Shaping a minibinder against a phosphopantetheine-binding protein

The target was a phosphopantetheine-binding protein from Frankiaceae: MTADDDQTSAVLTEINSLINEIVQKYGSPPVDVTMDTLFHSELELESIDLVTLGVMLAARYGDQVSMAEFLSDKDLADVIGLRVGQVVDYVVSRLDVATAVD

The starting design was a helical minibinder of 81 residues: SLSFEEAVEKIKDLLGKYDEKYYKEFKEIAEKHKKALEELFKRSPDKFKELIELLEKDPKIAKDVIWAFKFGVGLKELENN

The predicted pose of the binder on its target:
């Protein structure tokens, strides 16, 4: 287990917690996500829910984490197939940038 | 309770207060994809209300909101075909 694997695991755990905050608001049972979990077909999250998640992520990790920037190069097929692990990897990549810039 | 028409007008107003560009983008979405947007609202009216509250508190998320609606209507129209 490398340091990158530990950070990825920590971010996945946090994203799982944030996703559970979202689904509980709608009366859904808790979920246990993995890197392969699909936002749309498996979690049934809508694009509006990604805004909520983005706000939560920015609050947790800082404004260098932006769902709008993450999604800016993605088309409809990319978003339909979006996996939790892609967001985890994005967050991890922005944490590395934050340490490099400051 | 919040109606679809009220939600659309409130979102337009909040986006326009932040930047006229986002007002115009959302207006275009609501006009071009009205049926899809209305179906999204009817499925999840509480999500629209929460989004309005987030946008009131933090107008800088306007870009994220536009992005979410573009993808949401696109996904809904794909599902309807």
């Amino acid at each position: 287990m490398t340091a990158d694997d530990d950070q990825t695991s920590a971010v996945l755990t946090e994203i799982n917690s944030l996703i559970n905050e979202i689904v509980q608001k709608y009366g859904s049972p808790p979920v246990d996500v993995t890197m392969d979990t699909l936002f749309h077909s498996e979690l049934e999250l809508e694009s509006i829910d990604l805004v909520t998640l983005g706000v939560m992520l920015a609050a947790r990790y800082g404004d260098q984490v932006s769902m709008a920037e993450f999604l800016s190069d993605k088309d409809l097929a990319d978003v339909i197939g979006l996996r939790v692990g892609q967001v985890v990897d994005y967050v991890v990549s922005r944490l590395d940038v934050a340490t490099a810039v400051d | 309770s919040l109606s679809f028409e009220e939600a659309v007008e409130k979102i337009k107003d909040l986006l326009g207060k932040y930047d006229e560009k986002y007002y115009k983008e959302f207006k275009e979405i609501a006009e071009k994809h009205k049926k899809a947007l209305e179906e999204l609202f009817k499925r999840s009216p509480d999500k629209f209300k929460e989004l309005i509250e987030l946008l009131e508190k933090d107008p800088k998320i306007a870009k994220d909101v536009i992005w979410a609606f573009k993808f949401g209507v696109g996904l809904k129209e794909l599902e309807n075909n």

The site lay mostly on the target's helices. It included the nonpolar side chains of I48, L50, V51 and V55, and a further stretch formed by M67, A68, L71, L76, V79 and I80. The target also offered polar and charged groups, among them K25, Y26, H40, E44, E46, S47 and D49. The binder met this surface mainly with its third and fourth helices.

All structures and outcomes here were predictions, and none was backed by an experiment. In each step a script made one swap in the binder, and the result was compared with the baseline, meaning the best design up to that point.

The first swap, K24E, reversed a charge in the binder's second helix, where the lysine had no stable contact with the target. The modelled interaction was essentially unchanged, and K24 stayed. The glutamate found no partner either, which suggested that the charge here mattered little to the interface.

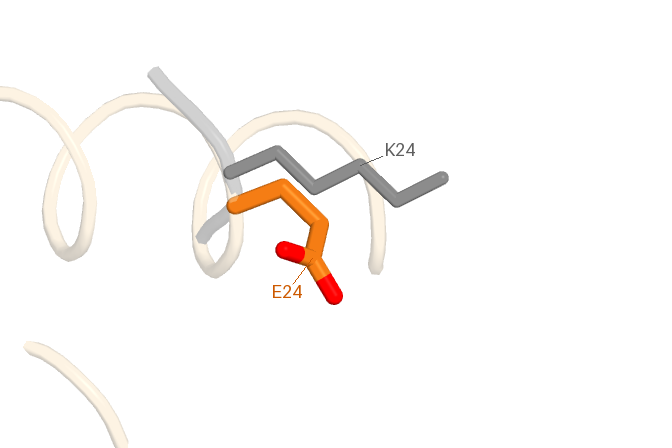
K24E, with the old side chain in gray and the new one in orange; target residues, blue in close-ups, were too distant to be drawn. Only one of the repeated predictions is pictured each time, with dashes for its possible hydrogen bonds; the text follows the consensus of the predictions, so the two can differ.

D64F changed an aspartate in the fourth helix that rested against target A68 and hydrogen-bonded to its backbone. The design was predicted to bind far better and became the baseline. The phenylalanine lay among target L50, V51, M67, A68 and L71. Elsewhere, binder L54 gained contact with target T52, binder W67 exchanged target S72 for V79, and binder F71 lost target K74. The ring probably filled a nonpolar hollow that had suited a carboxylate poorly, more than repaying the lost hydrogen bond.

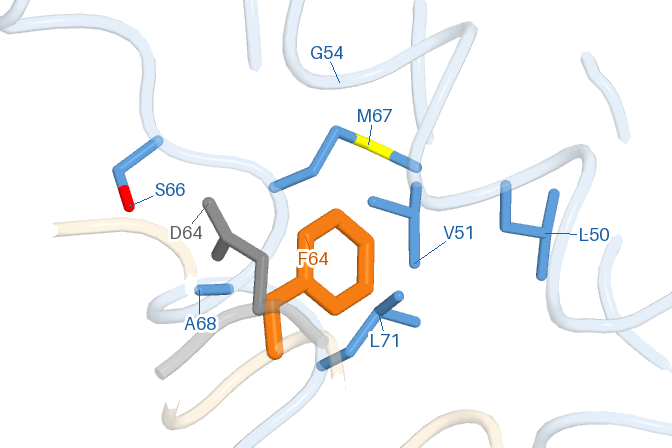
D64F, shown with target L50, V51, M67, A68 and L71 among the surrounding residues.

W67A replaced a tryptophan one helical turn along, whose rings touched target S47, L50, L71 and V79. Predicted binding became far worse, and the swap was discarded. The variant could not be placed reliably on the target, so its contacts could not be read. A methyl group presumably left bare much of the surface that the indole had covered.

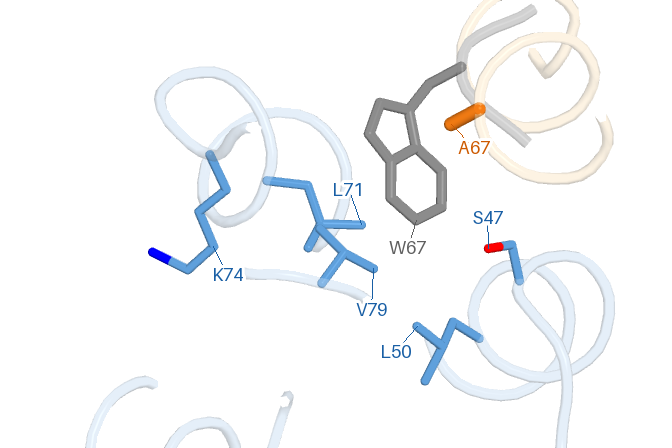
W67A, with target S47, L50, L71, K74 and V79.

In G74K, a fourth-helix glycine with no lasting target contact gave way to lysine. The modelled interaction got stronger, and the swap joined D64F in the baseline. The lysine made no consistent contact in this model, so the contacts did not explain the gain. It may have steadied the helix, since lysine favors that conformation more than glycine does, or complemented the target's overall negative charge.

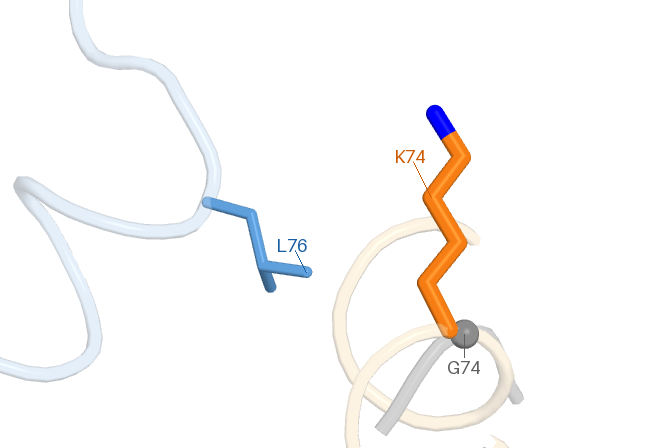
G74K, with target L76.

The next step, L75K, altered the neighboring leucine, which lay against target H40 and I80. Predicted binding stayed about level, so the leucine remained. The new lysine touched only I80, while binder K74 picked up target L76. The hydrocarbon portion of lysine could plausibly supply part of the contact that leucine had made.

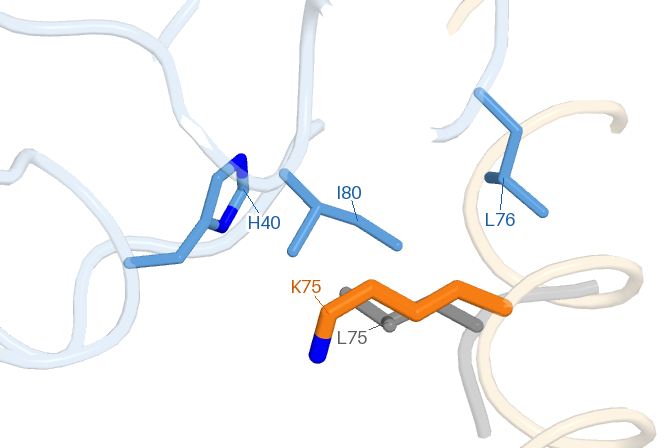
L75K, with target H40, L76 and I80.

L40Y placed a tyrosine in the second helix, where leucine had only grazed target E46. This design was predicted to bind worse and was set aside. The tyrosine made fuller contact, with both E46 and I48 of the target, so the added contacts did not account for the result. The larger ring may have crowded its neighbors or screened the glutamate from water.

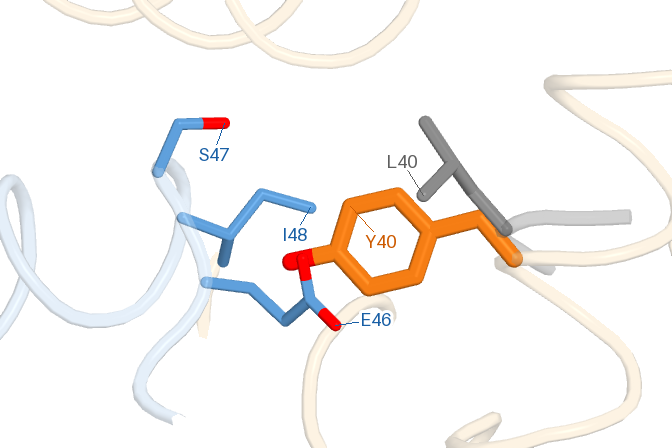
L40Y, with target E46, S47 and I48.

S44N changed a serine in the loop between the binder's second and third helices, which had no regular partner on the target. The modelled interaction was much the same, and the baseline stood. The asparagine brushed target Y26, and binder K47 and A68 both reached target I48. These adjustments were apparently too minor to matter.

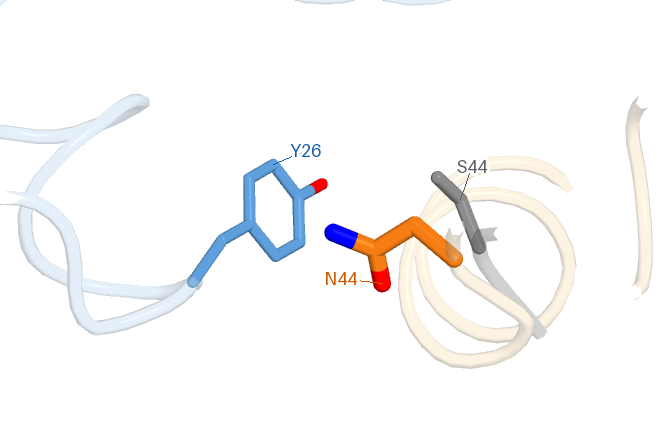
S44N, with target Y26.

W67Q returned to the binder tryptophan that covered target S47, L50, L71 and V79. The modelled interaction got weaker, and tryptophan was retained. Glutamine formed a hydrogen bond to the backbone of target L71 but did not reproduce the packing. Its length and that bond might explain why it cost less than alanine had. Together, the two swaps suggested that this position needed a broad nonpolar surface.

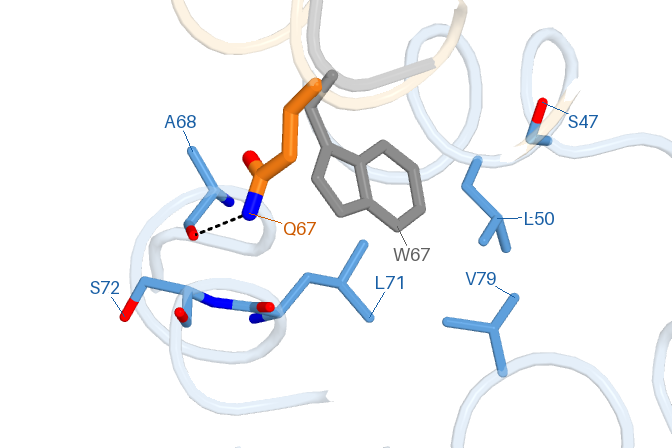
W67Q, with target S47, L50, A68, L71, S72 and V79.

G72N added a side chain at a fourth-helix glycine that lightly touched target S47. There was no clear change in predicted binding, and the swap was not kept. Asparagine met S47 just as lightly. Binder L40 gained target E46 and binder K47 and A68 gained target I48, while binder W67 lost target S47. The position seemed to have room for an amide but little use for it.

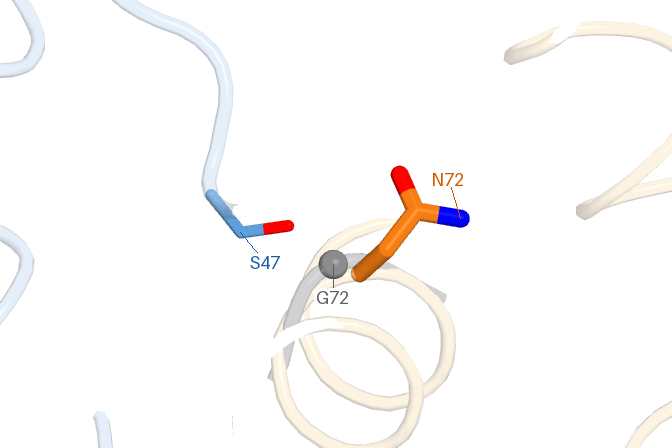
G72N, with target S47.

F71Y put a hydroxyl on a fourth-helix ring that sat against target S47, L76 and V79. The variant was predicted to bind about as well as the baseline, which kept its phenylalanine. Tyrosine had the same partners, suggesting that the shared aromatic ring did the work and the hydroxyl was simply accommodated.

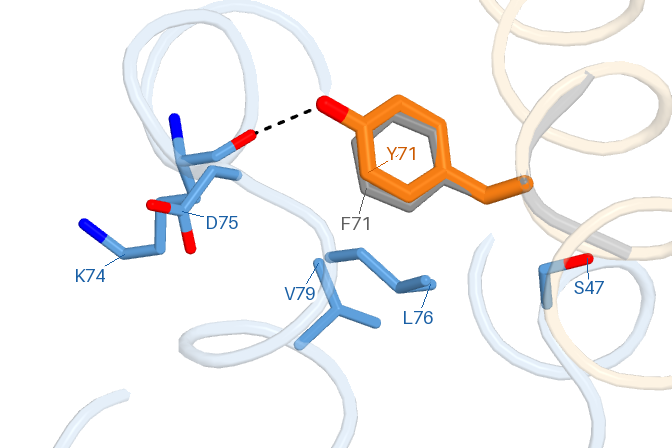
F71Y, with target S47, K74, D75, L76 and V79.

In the third helix, E50V replaced a glutamate that formed a salt bridge with target K25. The design was predicted to bind better, and the swap was carried forward with D64F and G74K. Valine leaned against the same target lysine. Binder K47 gained a hydrogen bond to the backbone of target E44, and both it and binder A68 met target I48. An exposed salt bridge often yields little because water competes for both charges, so nonpolar contact and the nearby adjustments may have been worth more.

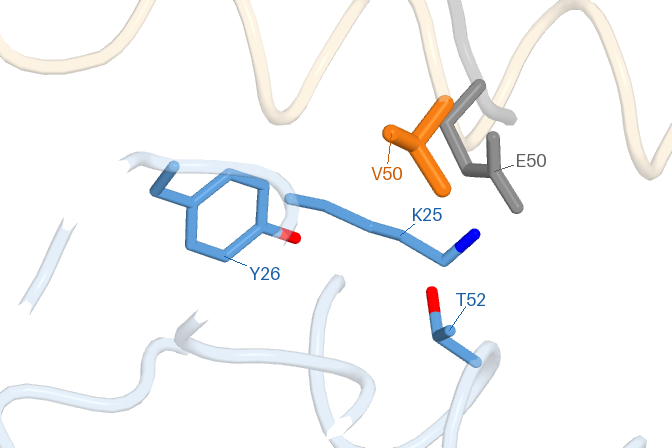
E50V, with target K25, Y26 and T52.

F48D exchanged a third-helix phenylalanine, in contact with target I48, for aspartate. The modelled interaction got far weaker, and the swap was rejected. Aspartate held no stable contact with the target. Binder D46 lost target Y26, and binder K47 lost its hydrogen bond to target E44 and its packing against target D49. New contacts from binder L40 and F41 to target E46 and I48, respectively, did not compensate, nor did a salt bridge from binder R43 to target E44. A small negative side chain was probably a poor match for a nonpolar residue flanked by acidic ones.

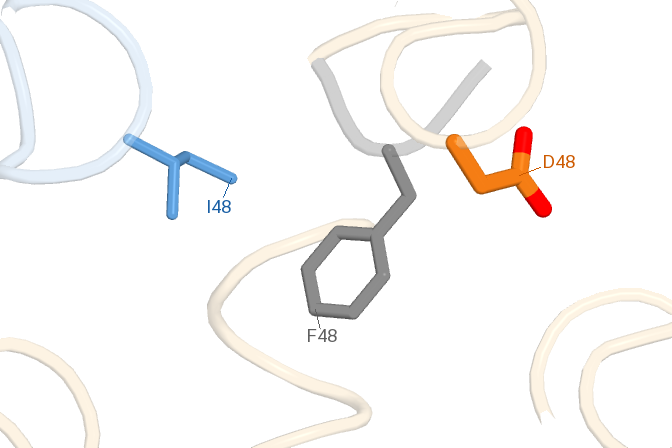
F48D, with target I48.

D46I changed another third-helix residue, an aspartate lying against target Y26. Predicted binding hardly moved, and the aspartate stayed. Isoleucine touched the same tyrosine, while binder V50 lost contact with target K25. Either kind of side chain could apparently rest there without a net advantage.

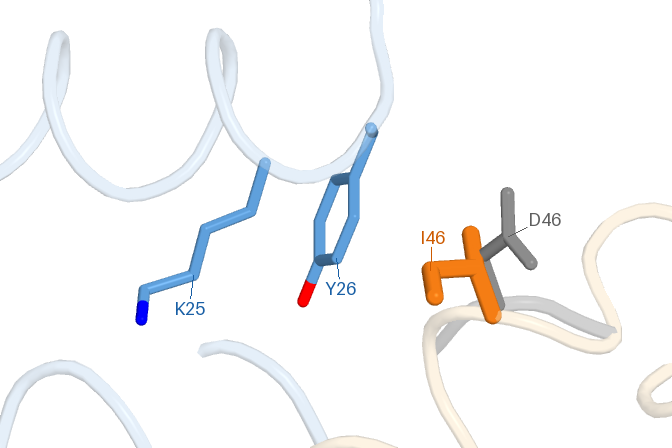
D46I, with target K25 and Y26.

V65L lengthened a fourth-helix valine that made only glancing contact with target V51. The design was predicted to bind far worse, so valine was retained. Leucine also just skimmed V51, and binder K47 lost its hydrogen bond to the backbone of target E44. Those small differences did not explain so large a decline. One possibility was that leucine disturbed the packing between the binder's own helices, and with it the face they presented.

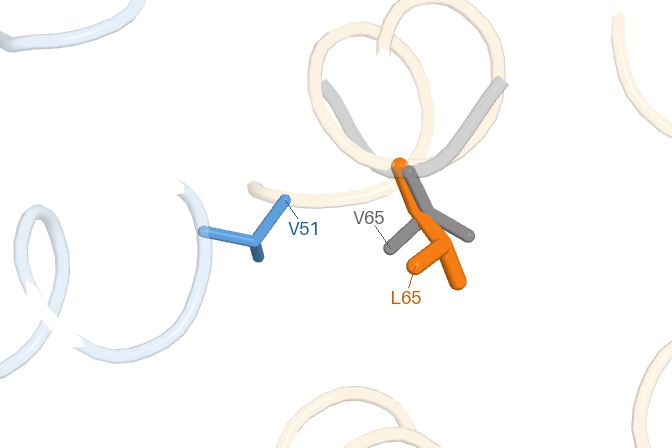
V65L, with target V51.

G72L tested a nonpolar side chain at the binder glycine that grazed target S47. The modelled interaction remained comparable, leaving the baseline as it was. Leucine scarcely touched S47 either. Binder L40 and K47 gained target E46 and binder L78 gained target L76, whereas binder F48 lost target I48 and binder L75 lost target H40. As with asparagine, the extra atoms seemed to find nothing useful to fill.

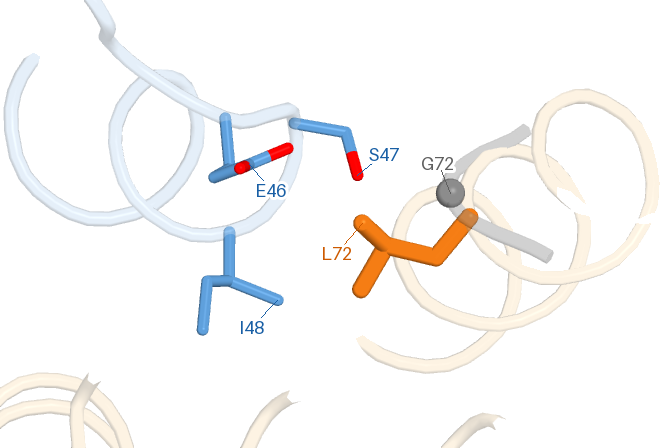
G72L, with target E46, S47 and I48.

R43H replaced a second-helix arginine that was salt-bridged to target E46. The prediction showed little difference in binding, and arginine remained. Histidine made only faint contact with that glutamate, while binder L40 settled against it. The salt bridge may have contributed little, or the new contact may have offset its loss.

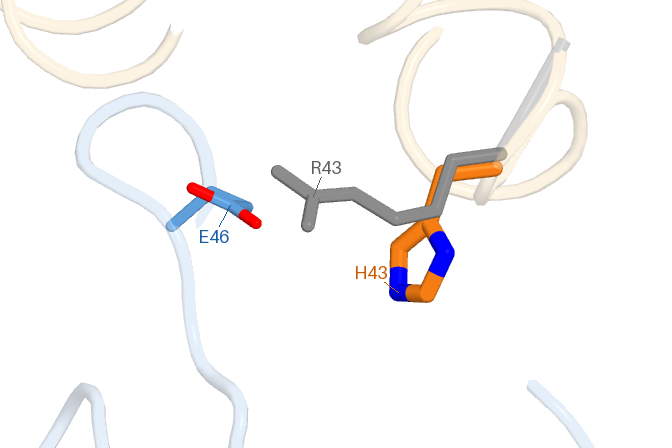
R43H, with target E46.

F69L substituted leucine for a fourth-helix phenylalanine that rested on target I48. The two designs were predicted to bind about equally well, and the swap was not adopted. Leucine kept the contact with I48. Binder K47 gained a salt bridge to target E46, although it and binder A68 lost target I48, and binder V50 lost target K25. A sizeable nonpolar side chain appeared sufficient here, with or without a ring.

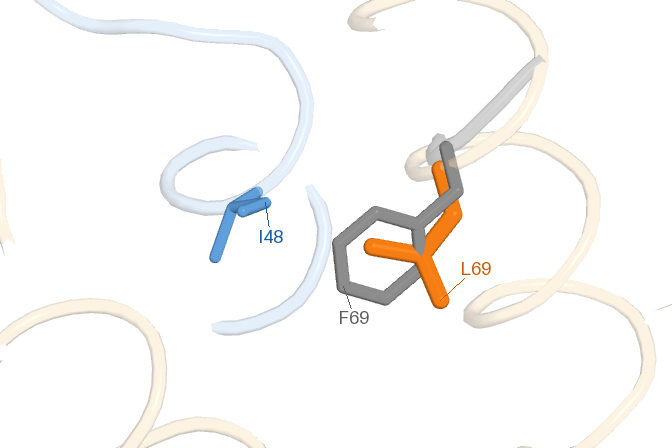
F69L, with target I48.

The best design overall carried D64F, G74K and E50V. It had a confidently modelled interface and was predicted to bind far better than the starting design.

Its sequence was: SLSFEEAVEKIKDLLGKYDEKYYKEFKEIAEKHKKALEELFKRSPDKFKVLIELLEKDPKIAKFVIWAFKFGVKLKELENN

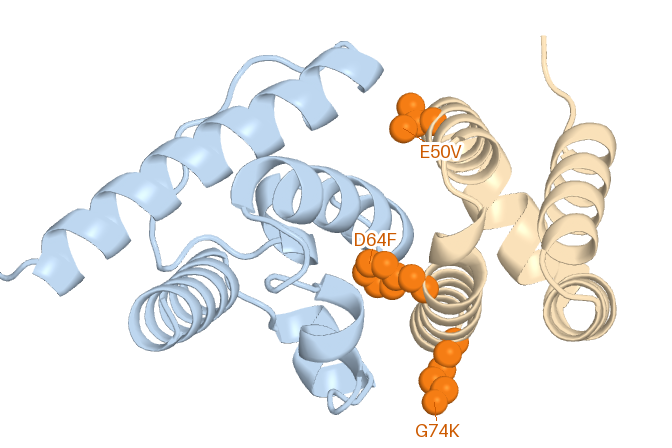
The final complex, with the target in pale blue, the binder in pale orange and the side chains introduced by E50V, D64F and G74K as orange spheres.

Above all, the predictions favored large nonpolar side chains on the binder's fourth helix. Phenylalanine at binder position 64 sat among target L50, V51, M67, A68 and L71, and tryptophan at 67 covered the adjoining target surface around L71 and V79. On the third helix, they favored keeping F48 against target I48. Binder L51, L54 and I61 extended the nonpolar face, and binder K47 paired with target D49, but these positions were never varied.

Elsewhere in the binder, the predictions preferred valine to glutamate at 50, beside target K25, and lysine to glycine at 74. That lysine touched target L76 in the final model, though the reason for its benefit remained uncertain. Binder position 69 accepted phenylalanine or leucine, 71 accepted phenylalanine or tyrosine, and the swaps tried at 24, 43, 44, 46, 72 and 75 made little difference.

The choices to avoid in the binder, by these predictions, were aspartate at 48 or 64, a small or polar replacement for W67, and the added bulk of tyrosine at 40 or leucine at 65. Well-fitted cover for the target's nonpolar surface appeared to count for more than the individual salt bridges that were tested.